# Antibody Fv substitutions against a bacterial transcriptional regulatory protein, C-terminal domain

Target: MAPPSLSVFSCDYLTVDYEKRQVLVDGNEVHLTPMEYKLLLLMIANKGKVLTHNYIVKEVWGYSETGDTKTIRVFMANLRRKIEKNIAKPRFILTEIGVGYRFVDE

Starting Fv (H: heavy, L: light, each numbered sequentially; unprefixed residues are the target's): VH: EVQLQQSGAELVKPGASVKLSCTASGFLLTDFETHWVKQRPEKGLEWIGRIDAYEGDIKYDPKFQDKATITADTSSNTAYLQLSSLTSEDTAVYYCAGDLLNNFDYWGQGTTLTVSS VL: DIQMTQSPASLSASVGETVTITCRASGNVGNSVAWYQQKQGKSPQLLVYNGNNLADGVPSRFSGSGSGTQYSLKINSLQPEDFGSYYCQHNSDEDTTFGGGTKLEIK

Co-folded model of the target and the binder:
């Protein structure tokens, strides 16, 4: 039987229940806006891969960017504040300076 | 909550150099642009320059290009302003400010620099 | 390079009055204009961004307006806590410039 739970992602202290649209940090529910949730799911679906800001904007907002990274950086910072225990040393969402972002599940 | 915490007051001699720091909390330094602003006693605000630690881009006002060096250390979440060849005209309060979406949304508390012969 | 010419340099007014501070840009700044308040001995604080949007927590007696090269900050029904210095600013990827400031004093 293929074992990965198609309904739940779990890594360390982070749990995402896709059927309930519920995000838990250390078992405590955390509220994400619709866009923050969509961003988190995109990151998890591409774990280990570096995603550029243009790719993220296209996948999450559905339009092309012309090089402006500021909006994505704000959304990423807000997402980190909700799911990271230590903003200065992120566990899940790593910045690849000048390139984009990568989700780590190790 | 986002905060910018600046280093303490400095008293230095003319001709010396000084390095001021600005440590971010609540956001990573790579999430916003860090600006430096000078304010002499009873004077207005003067923009010195900025660093985008994500893009690796640094810009200076031409007046400060030979005076100021802006750097960042992403591992310590700290931006720096180095001022060289200090004179009495460098006596001022120096602010760092965080620029998220083309506005200075967050300001450090300021660092007072006194250059006294 | 954009220059921001702010006027008046100083202004005296009484509590309850309405005042207007203006800022003229040397070229079209596309509503990339912000206003900051600085109280004595404190850091500046953002009041208005993009010409006419109030920052979070700023009372509705403050308003920004303008387009092209001319921008204004209006303060209705002045309160004791509104006295201090005010600065306009243009900020874009290419240019960052403050106005000369306006000191607002109690009459």
């Amino acid at each position: 039987m293929a074992p990965p739970s198609l309904s739940v992602f779990s890594c360390d202290y982070l749990t995402v229940d896709y059927e309930k649209r519920q995000v838990l940090v250390d078992g405590n529910e955390v509220h994400l806006t619709p866009m923050e949730y969509k961003l988190l799911l995109l990151m998890i679906a591409n774990k280990g891969k570096v995603l550029t800001h243009n790719y993220i904007v296209k996948e999450v907002w559905g339009y092309s960017e012309t090089g402006d990274t500021k909006t994505i950086r704000v959304f990423m910072a807000n997402l980190r504040r909700k799911i990271e225990k230590n903003i200065a040393k992120p566990r899940f969402i790593l910045t690849e300076i000048g390139v984009g972002y990568r989700f780590v599940d190790e | 909550e986002v905060q910018l915490q600046q280093s303490g007051a400095e008293l230095v001699k003319p001709g010396a150099s000084v390095k001021l720091s600005c440590t971010a909390s609540g956001f990573l330094l790579t999430d916003f642009e860090t600006h430096w602003v000078k304010q002499r006693p009873e004077k207005g605000l003067e923009w010195i320059g900025r660093i985008d630690a994500y893009e690796g881009d640094i810009k200076y006002d031409p007046k400060f290009q030979d005076k100021a060096t802006i750097t960042a250390d992403t591992s310590s979440n700290t931006a720096y302003l180095q001022l060289s060849s200090l004179t009495s005209e460098d006596t001022a309060v120096y602010y760092c400010a965080g620029d998220l979406l083309n506005n200075f949304d967050y300001w450090g508390q300021g660092t007072t620099l006194t250059v006294s012969s | 390079d954009i220059q921001m010419t702010q006027s008046p340099a100083s202004l005296s007014a009484s509590v309850g009055e309405t005042v207007t501070i203006t800022c003229r840009a040397s070229g079209n700044v596309g509503n990339s204009v912000a206003w900051y308040q600085q109280k004595q001995g404190k850091s500046p604080q953002l009041l208005v961004y993009n010409g006419n949007n109030l920052a979070d927590g700023v009372p509705s007696r403050f308003s920004g307006s303008g387009s092209g090269t001319q921008y204004s900050l209006k303060i209705n029904s002045l309160q004791p806590e509104d006295f201090g210095s005010y600065y306009c600013q243009h900020n874009s990827d290419e240019d960052t410039t403050f106005g000369g400031g306006t000191k607002l004093e109690i009459k």

All structures here are modeled, and every binding outcome is a prediction drawn from them, not a measurement.

## H:G56→R

The H:G56→R mutant is predicted to bind more strongly than the starting design. The CDR-H2 glycine has no lasting target contact, whereas arginine rests against I97 in a target loop. The gain could come from that contact or simply from replacing a flexible glycine. This becomes the working design.

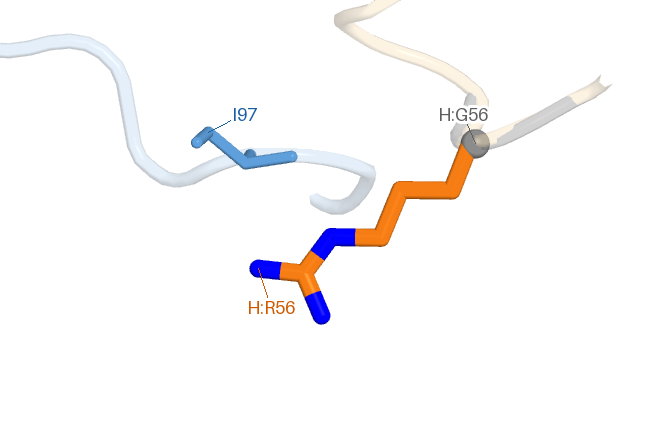
H:G56→R beside I97, with the old side chain gray, the new one orange and target residues blue. Dashes in these pictures mark polar contacts in a single prediction; a bond that most other predictions lack is treated as absent in the text.

## H:E33→Y and H:Y54→F

Modeling H:E33→Y with H:Y54→F leaves the complex about as stable as before. In CDR-H1, H:Y33 still lies against K70 but cannot form the glutamate's salt bridge. In CDR-H2, H:F54 stays against target H53, R73 and T95 and keeps the backbone hydrogen bond to G98, while giving up tyrosine's bonds to H53, V99 and G100. These polar contacts seem dispensable in this pairing. Neither substitution is kept.

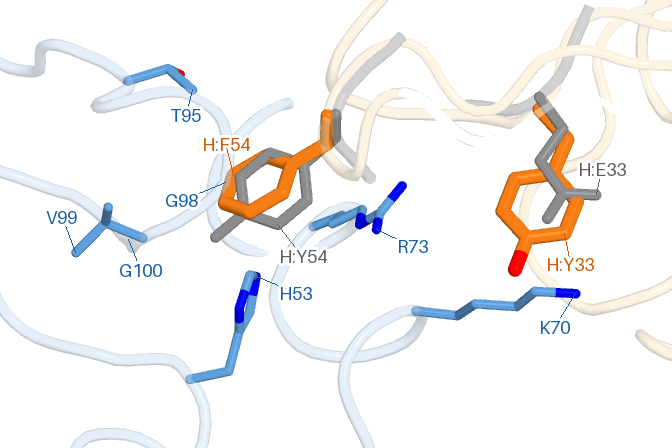
H:Y54→F and H:E33→Y with target H53, K70, R73, T95 and G98–G100.

## H:E33→P and H:L100→R

H:E33→P with H:L100→R is likely an improvement. Proline gives up the K70 salt bridge and only grazes R73, while the CDR-H3 arginine lies against V74 as leucine did. Nearby, H:L28 gains A88 and H:F32 gains V74, and H:F27 leaves A77 and R81. CDR-H1 may be settling into a better fit, but neither substitution can be credited alone. Both enter the working design.

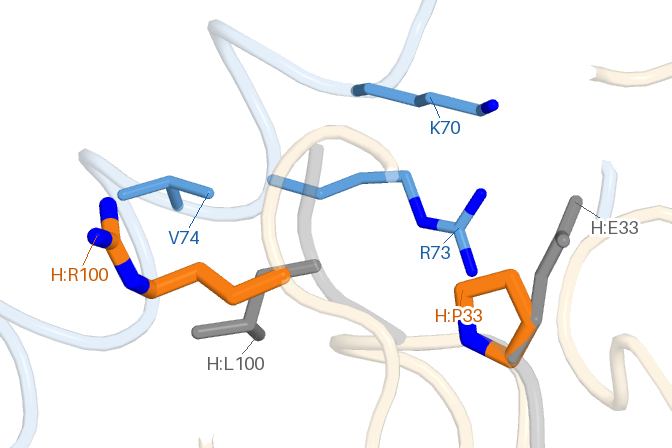
H:L100→R and H:E33→P with K70, R73 and V74.

## H:G26→H

With H:G26→H, predicted affinity stays at the level of the working design. The CDR-H1 glycine's backbone hydrogen bond to R81 goes, and histidine only brushes I87. H:L28 loses I87, while H:D31 gains a backbone bond to R73. These shifts may cancel, and glycine stays.

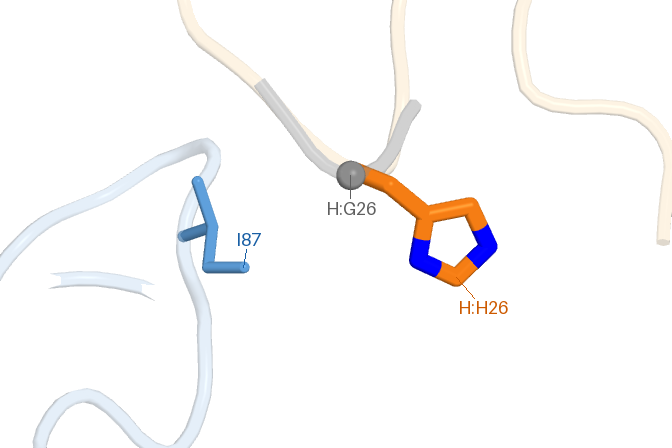
H:G26→H beside I87.

## H:E55→Y and H:R56→T

Combining H:E55→Y with H:R56→T impairs predicted binding. H:Y55 hydrogen-bonds to T69 as glutamate did, but threonine has no stable hold on I97, and H:Y54 loses that residue too. Reduced packing or the removal of a negative charge near the target's basic helix could be responsible. The working design is unchanged.

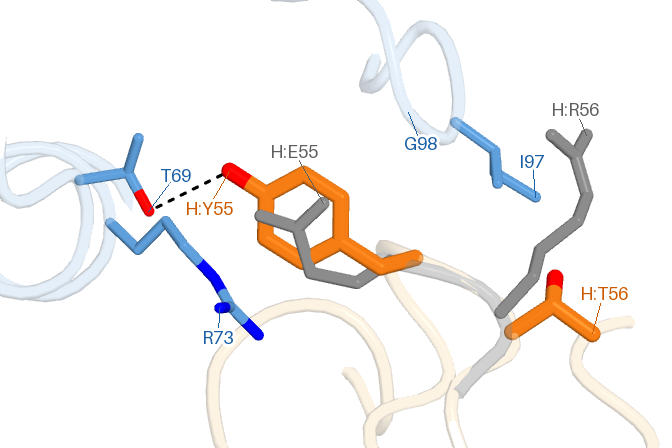
H:E55→Y and H:R56→T with T69, R73, I97 and G98.

## H:D52→T and H:R100→S

The computed effect of H:D52→T with H:R100→S is strongly negative. Threonine removes the CDR-H2 salt bridge to R73, and serine is too short to cover V74. H:T30 also loses its backbone bond to R73, and H:Y54 leaves T95 and I97, though it gains a bond to R73. The lost charge pair is a plausible cause, but it is not tested separately. Both substitutions are dropped.

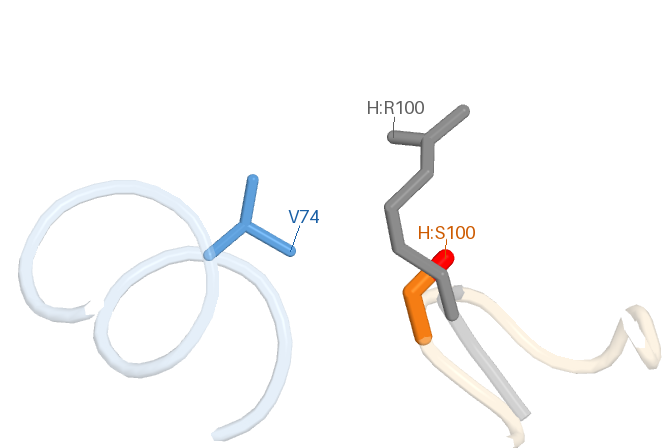
H:R100→S beside V74.

## H:D31→E

The H:D31→E mutant is expected to bind more weakly than the working design. Both acids, in CDR-H1, sit against A77 and form a salt bridge with R80, so the contacts do not explain the loss. The longer side chain may cost more to hold in place. Aspartate stays.

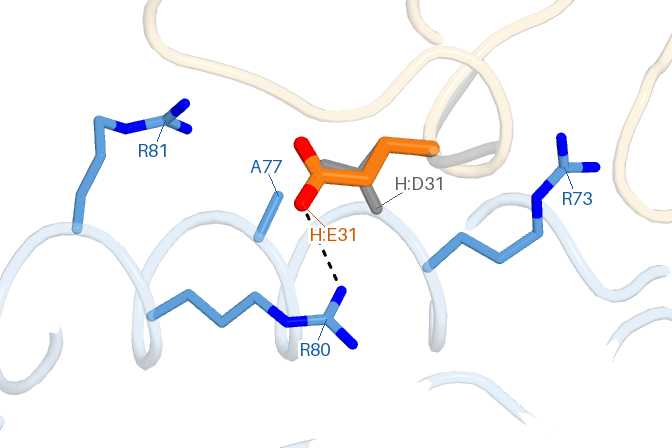
H:D31→E with R73, A77, R80 and R81.

## H:F27→Y and H:Y54→D

In the model, H:F27→Y with H:Y54→D leaves stability about the same. Either ring at H:27 only skims R81 and I87. H:D54 gives up most of tyrosine's packing, and H:E55 loses T69. However, the aspartate keeps hydrogen bonds to target H53 and G98 and adds a salt bridge to R73, which may offset the missing ring. Neither substitution is carried forward.

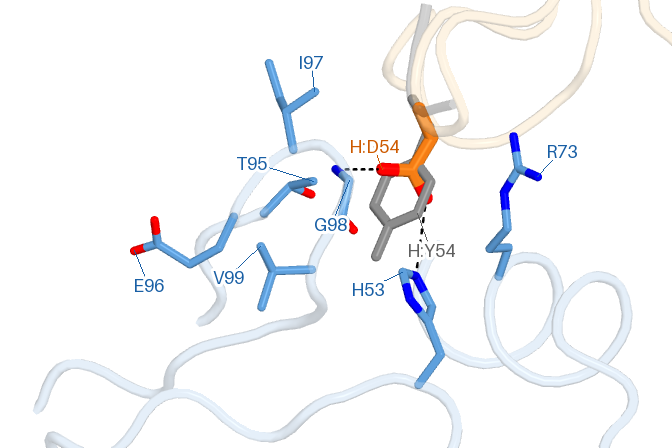
H:Y54→D with target H53, R73 and T95–V99.

## H:Y54→S

H:Y54→S is likely a major setback. Serine keeps only the backbone bond to G98, and H:E55 again loses T69. It offers neither a ring to pack between R73 and the target strand nor a charge to pair with R73, which probably explains why it fares worse than the aspartate mutant. Tyrosine stays.

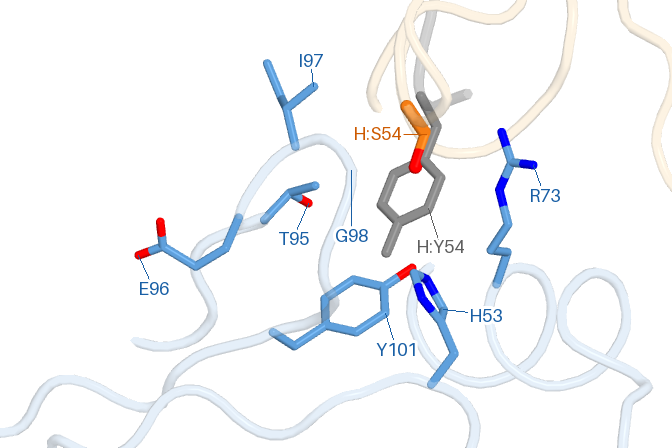
H:Y54→S with target H53, R73, T95–G98 and Y101.

## H:D52→E

With H:D52→E, predicted affinity falls below that of the working design. The R73 salt bridge survives, but H:E55 loses its bond to T69, despite new contacts from H:D31 and H:F32. The extra methylene may nudge CDR-H2 out of position, so charge alone seems insufficient. Aspartate is retained.

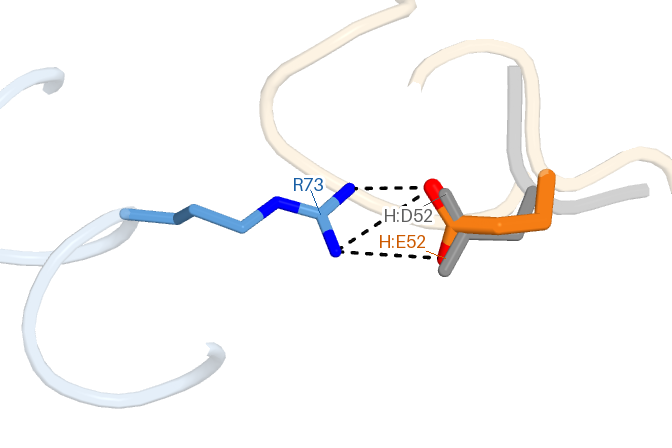
H:D52→E beside R73.

## H:F32→P and H:Y54→F

H:F32→P together with H:Y54→F weakens modeled binding. Proline gives up the CDR-H1 ring's packing on V74 and only grazes R73. H:F54 again keeps much of tyrosine's packing without its hydroxyl bonds. New K70 contacts from H:P33 and H:D99 do not make up the difference. Since H:F54 is tolerated in the earlier pair, proline is the likelier cause, though the backgrounds differ. Neither is kept.

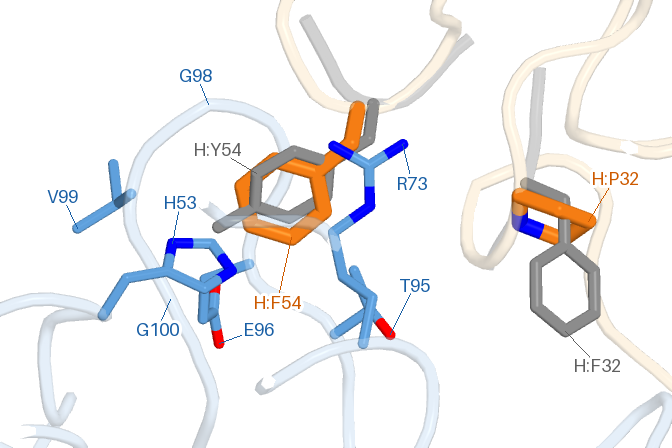
H:Y54→F and H:F32→P with target H53, R73, T95, E96 and G98–G100.

## H:R56→T

On its own, H:R56→T has a neutral effect on predicted binding. Threonine makes only faint contact with I97, so arginine's packing appears unnecessary, and its earlier gain may owe more to replacing glycine. This also points to H:E55→Y, alone or in combination, as the trouble in that double mutant. The working design keeps arginine.

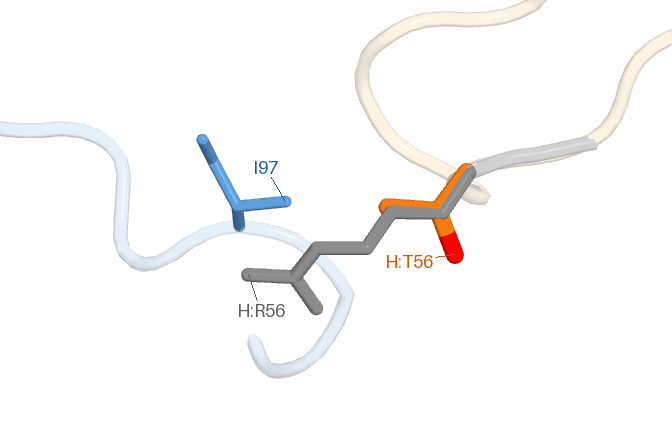
H:R56→T beside I97.

## H:D31→Q and H:Y54→W

The mutant carrying H:D31→Q and H:Y54→W is predicted to bind far more weakly than the working design. The model cannot place it reliably, so its contacts are unknown. Glutamine lacks the charge that pairs with R80, and tryptophan may be too bulky for tyrosine's site, but both explanations are conjecture. The pair is dropped.

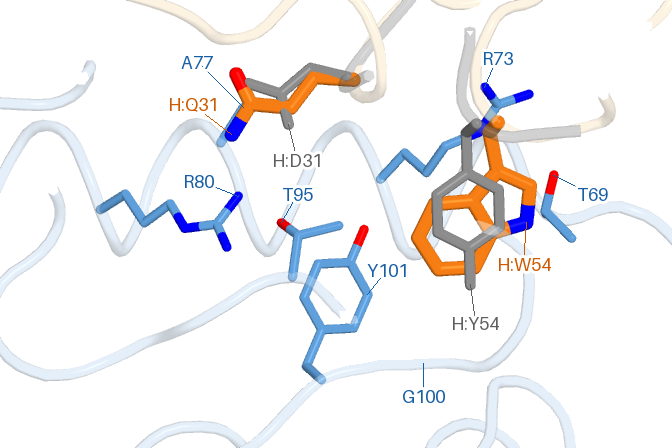
H:Y54→W and H:D31→Q with T69, R73, A77, R80, T95, G100 and Y101.

## H:F32→Y and H:A53→V

Modeling H:F32→Y with H:A53→V stabilizes the complex. H:Y32 keeps V74 and extends to A77, while the CDR-H2 valine, like alanine, hardly reaches I97. H:Y54 trades I97 for Y101, H:R56 gains a hydrogen bond to the I97 backbone, and H:D31 gains a backbone bond to R73. Broader coverage of the helix and a reseated CDR-H2 may both contribute. The two substitutions join the working design together.

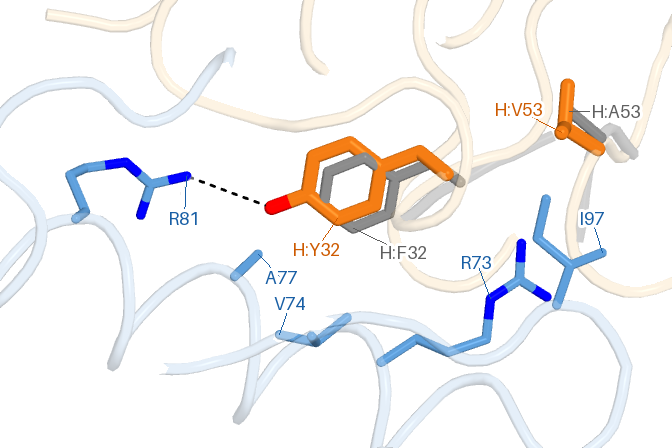
H:F32→Y and H:A53→V with R73, V74, A77, R81 and I97.

## H:Y32→N and H:Y54→L

H:Y32→N with H:Y54→L is likely a large step backward. Asparagine leaves V74 and A77 and only brushes R73. Leucine keeps R73 and the G98 backbone bond and picks up target H53 and I97, but loses T69, T95, Y101 and the bond to G100. H:E55 also loses T69. Removing both rings with no compensating charge probably accounts for the drop. Neither substitution is kept.

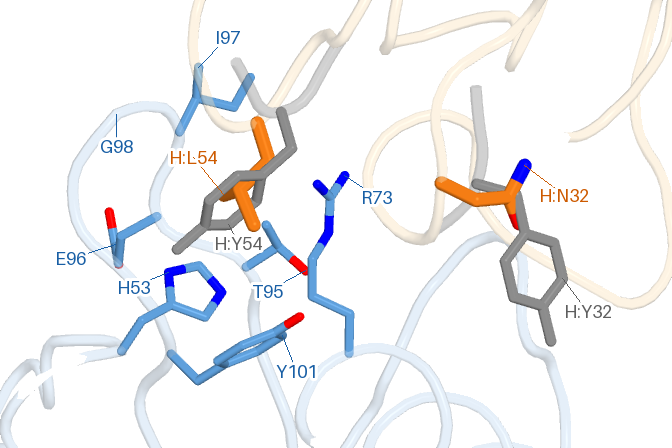
H:Y54→L and H:Y32→N with target H53, R73, T95–G98 and Y101.

## Final design

The best design carries H:F32→Y, H:E33→P, H:A53→V, H:G56→R and H:L100→R. It is predicted to bind far better than the starting Fv, with a confidently modeled interface.

Sequence: VH: EVQLQQSGAELVKPGASVKLSCTASGFLLTDYPTHWVKQRPEKGLEWIGRIDVYERDIKYDPKFQDKATITADTSSNTAYLQLSSLTSEDTAVYYCAGDRLNNFDYWGQGTTLTVSS VL: DIQMTQSPASLSASVGETVTITCRASGNVGNSVAWYQQKQGKSPQLLVYNGNNLADGVPSRFSGSGSGTQYSLKINSLQPEDFGSYYCQHNSDEDTTFGGGTKLEIK

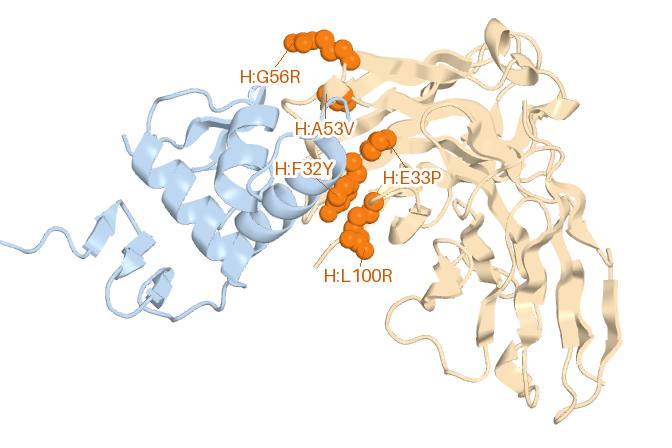
The final complex, with the target pale blue, the binder pale orange and side chains that differ from the start as orange spheres.

## What the target wants

The predictions favor short acids facing the arginines of the target helix, with H:D31 at R80 and H:D52 at R73. Even glutamate does worse at either position. They also favor an aromatic ring at H:32 over the small hydrophobic residues V74 and A77.

At H:54, tyrosine packs among R73, T95 and Y101 and bonds to the G98 and G100 backbone. Phenylalanine or aspartate can stand in within particular double mutants. Serine is best avoided, and leucine and tryptophan appear only in pairs that fare badly.

H:E55, bonded to T69, seems worth keeping, and H:56 does better with arginine or threonine than with glycine. H:L28 covers R80, I87 and A88, and H:T30 bonds through its backbone to R73. K70 is held by H:L101, H:N102 and L:D93, all untested, and does not appear to need an acid at H:33.

Overall, the models favor keeping the aspartates and both rings, and disfavor removing either kind of contact without a replacement.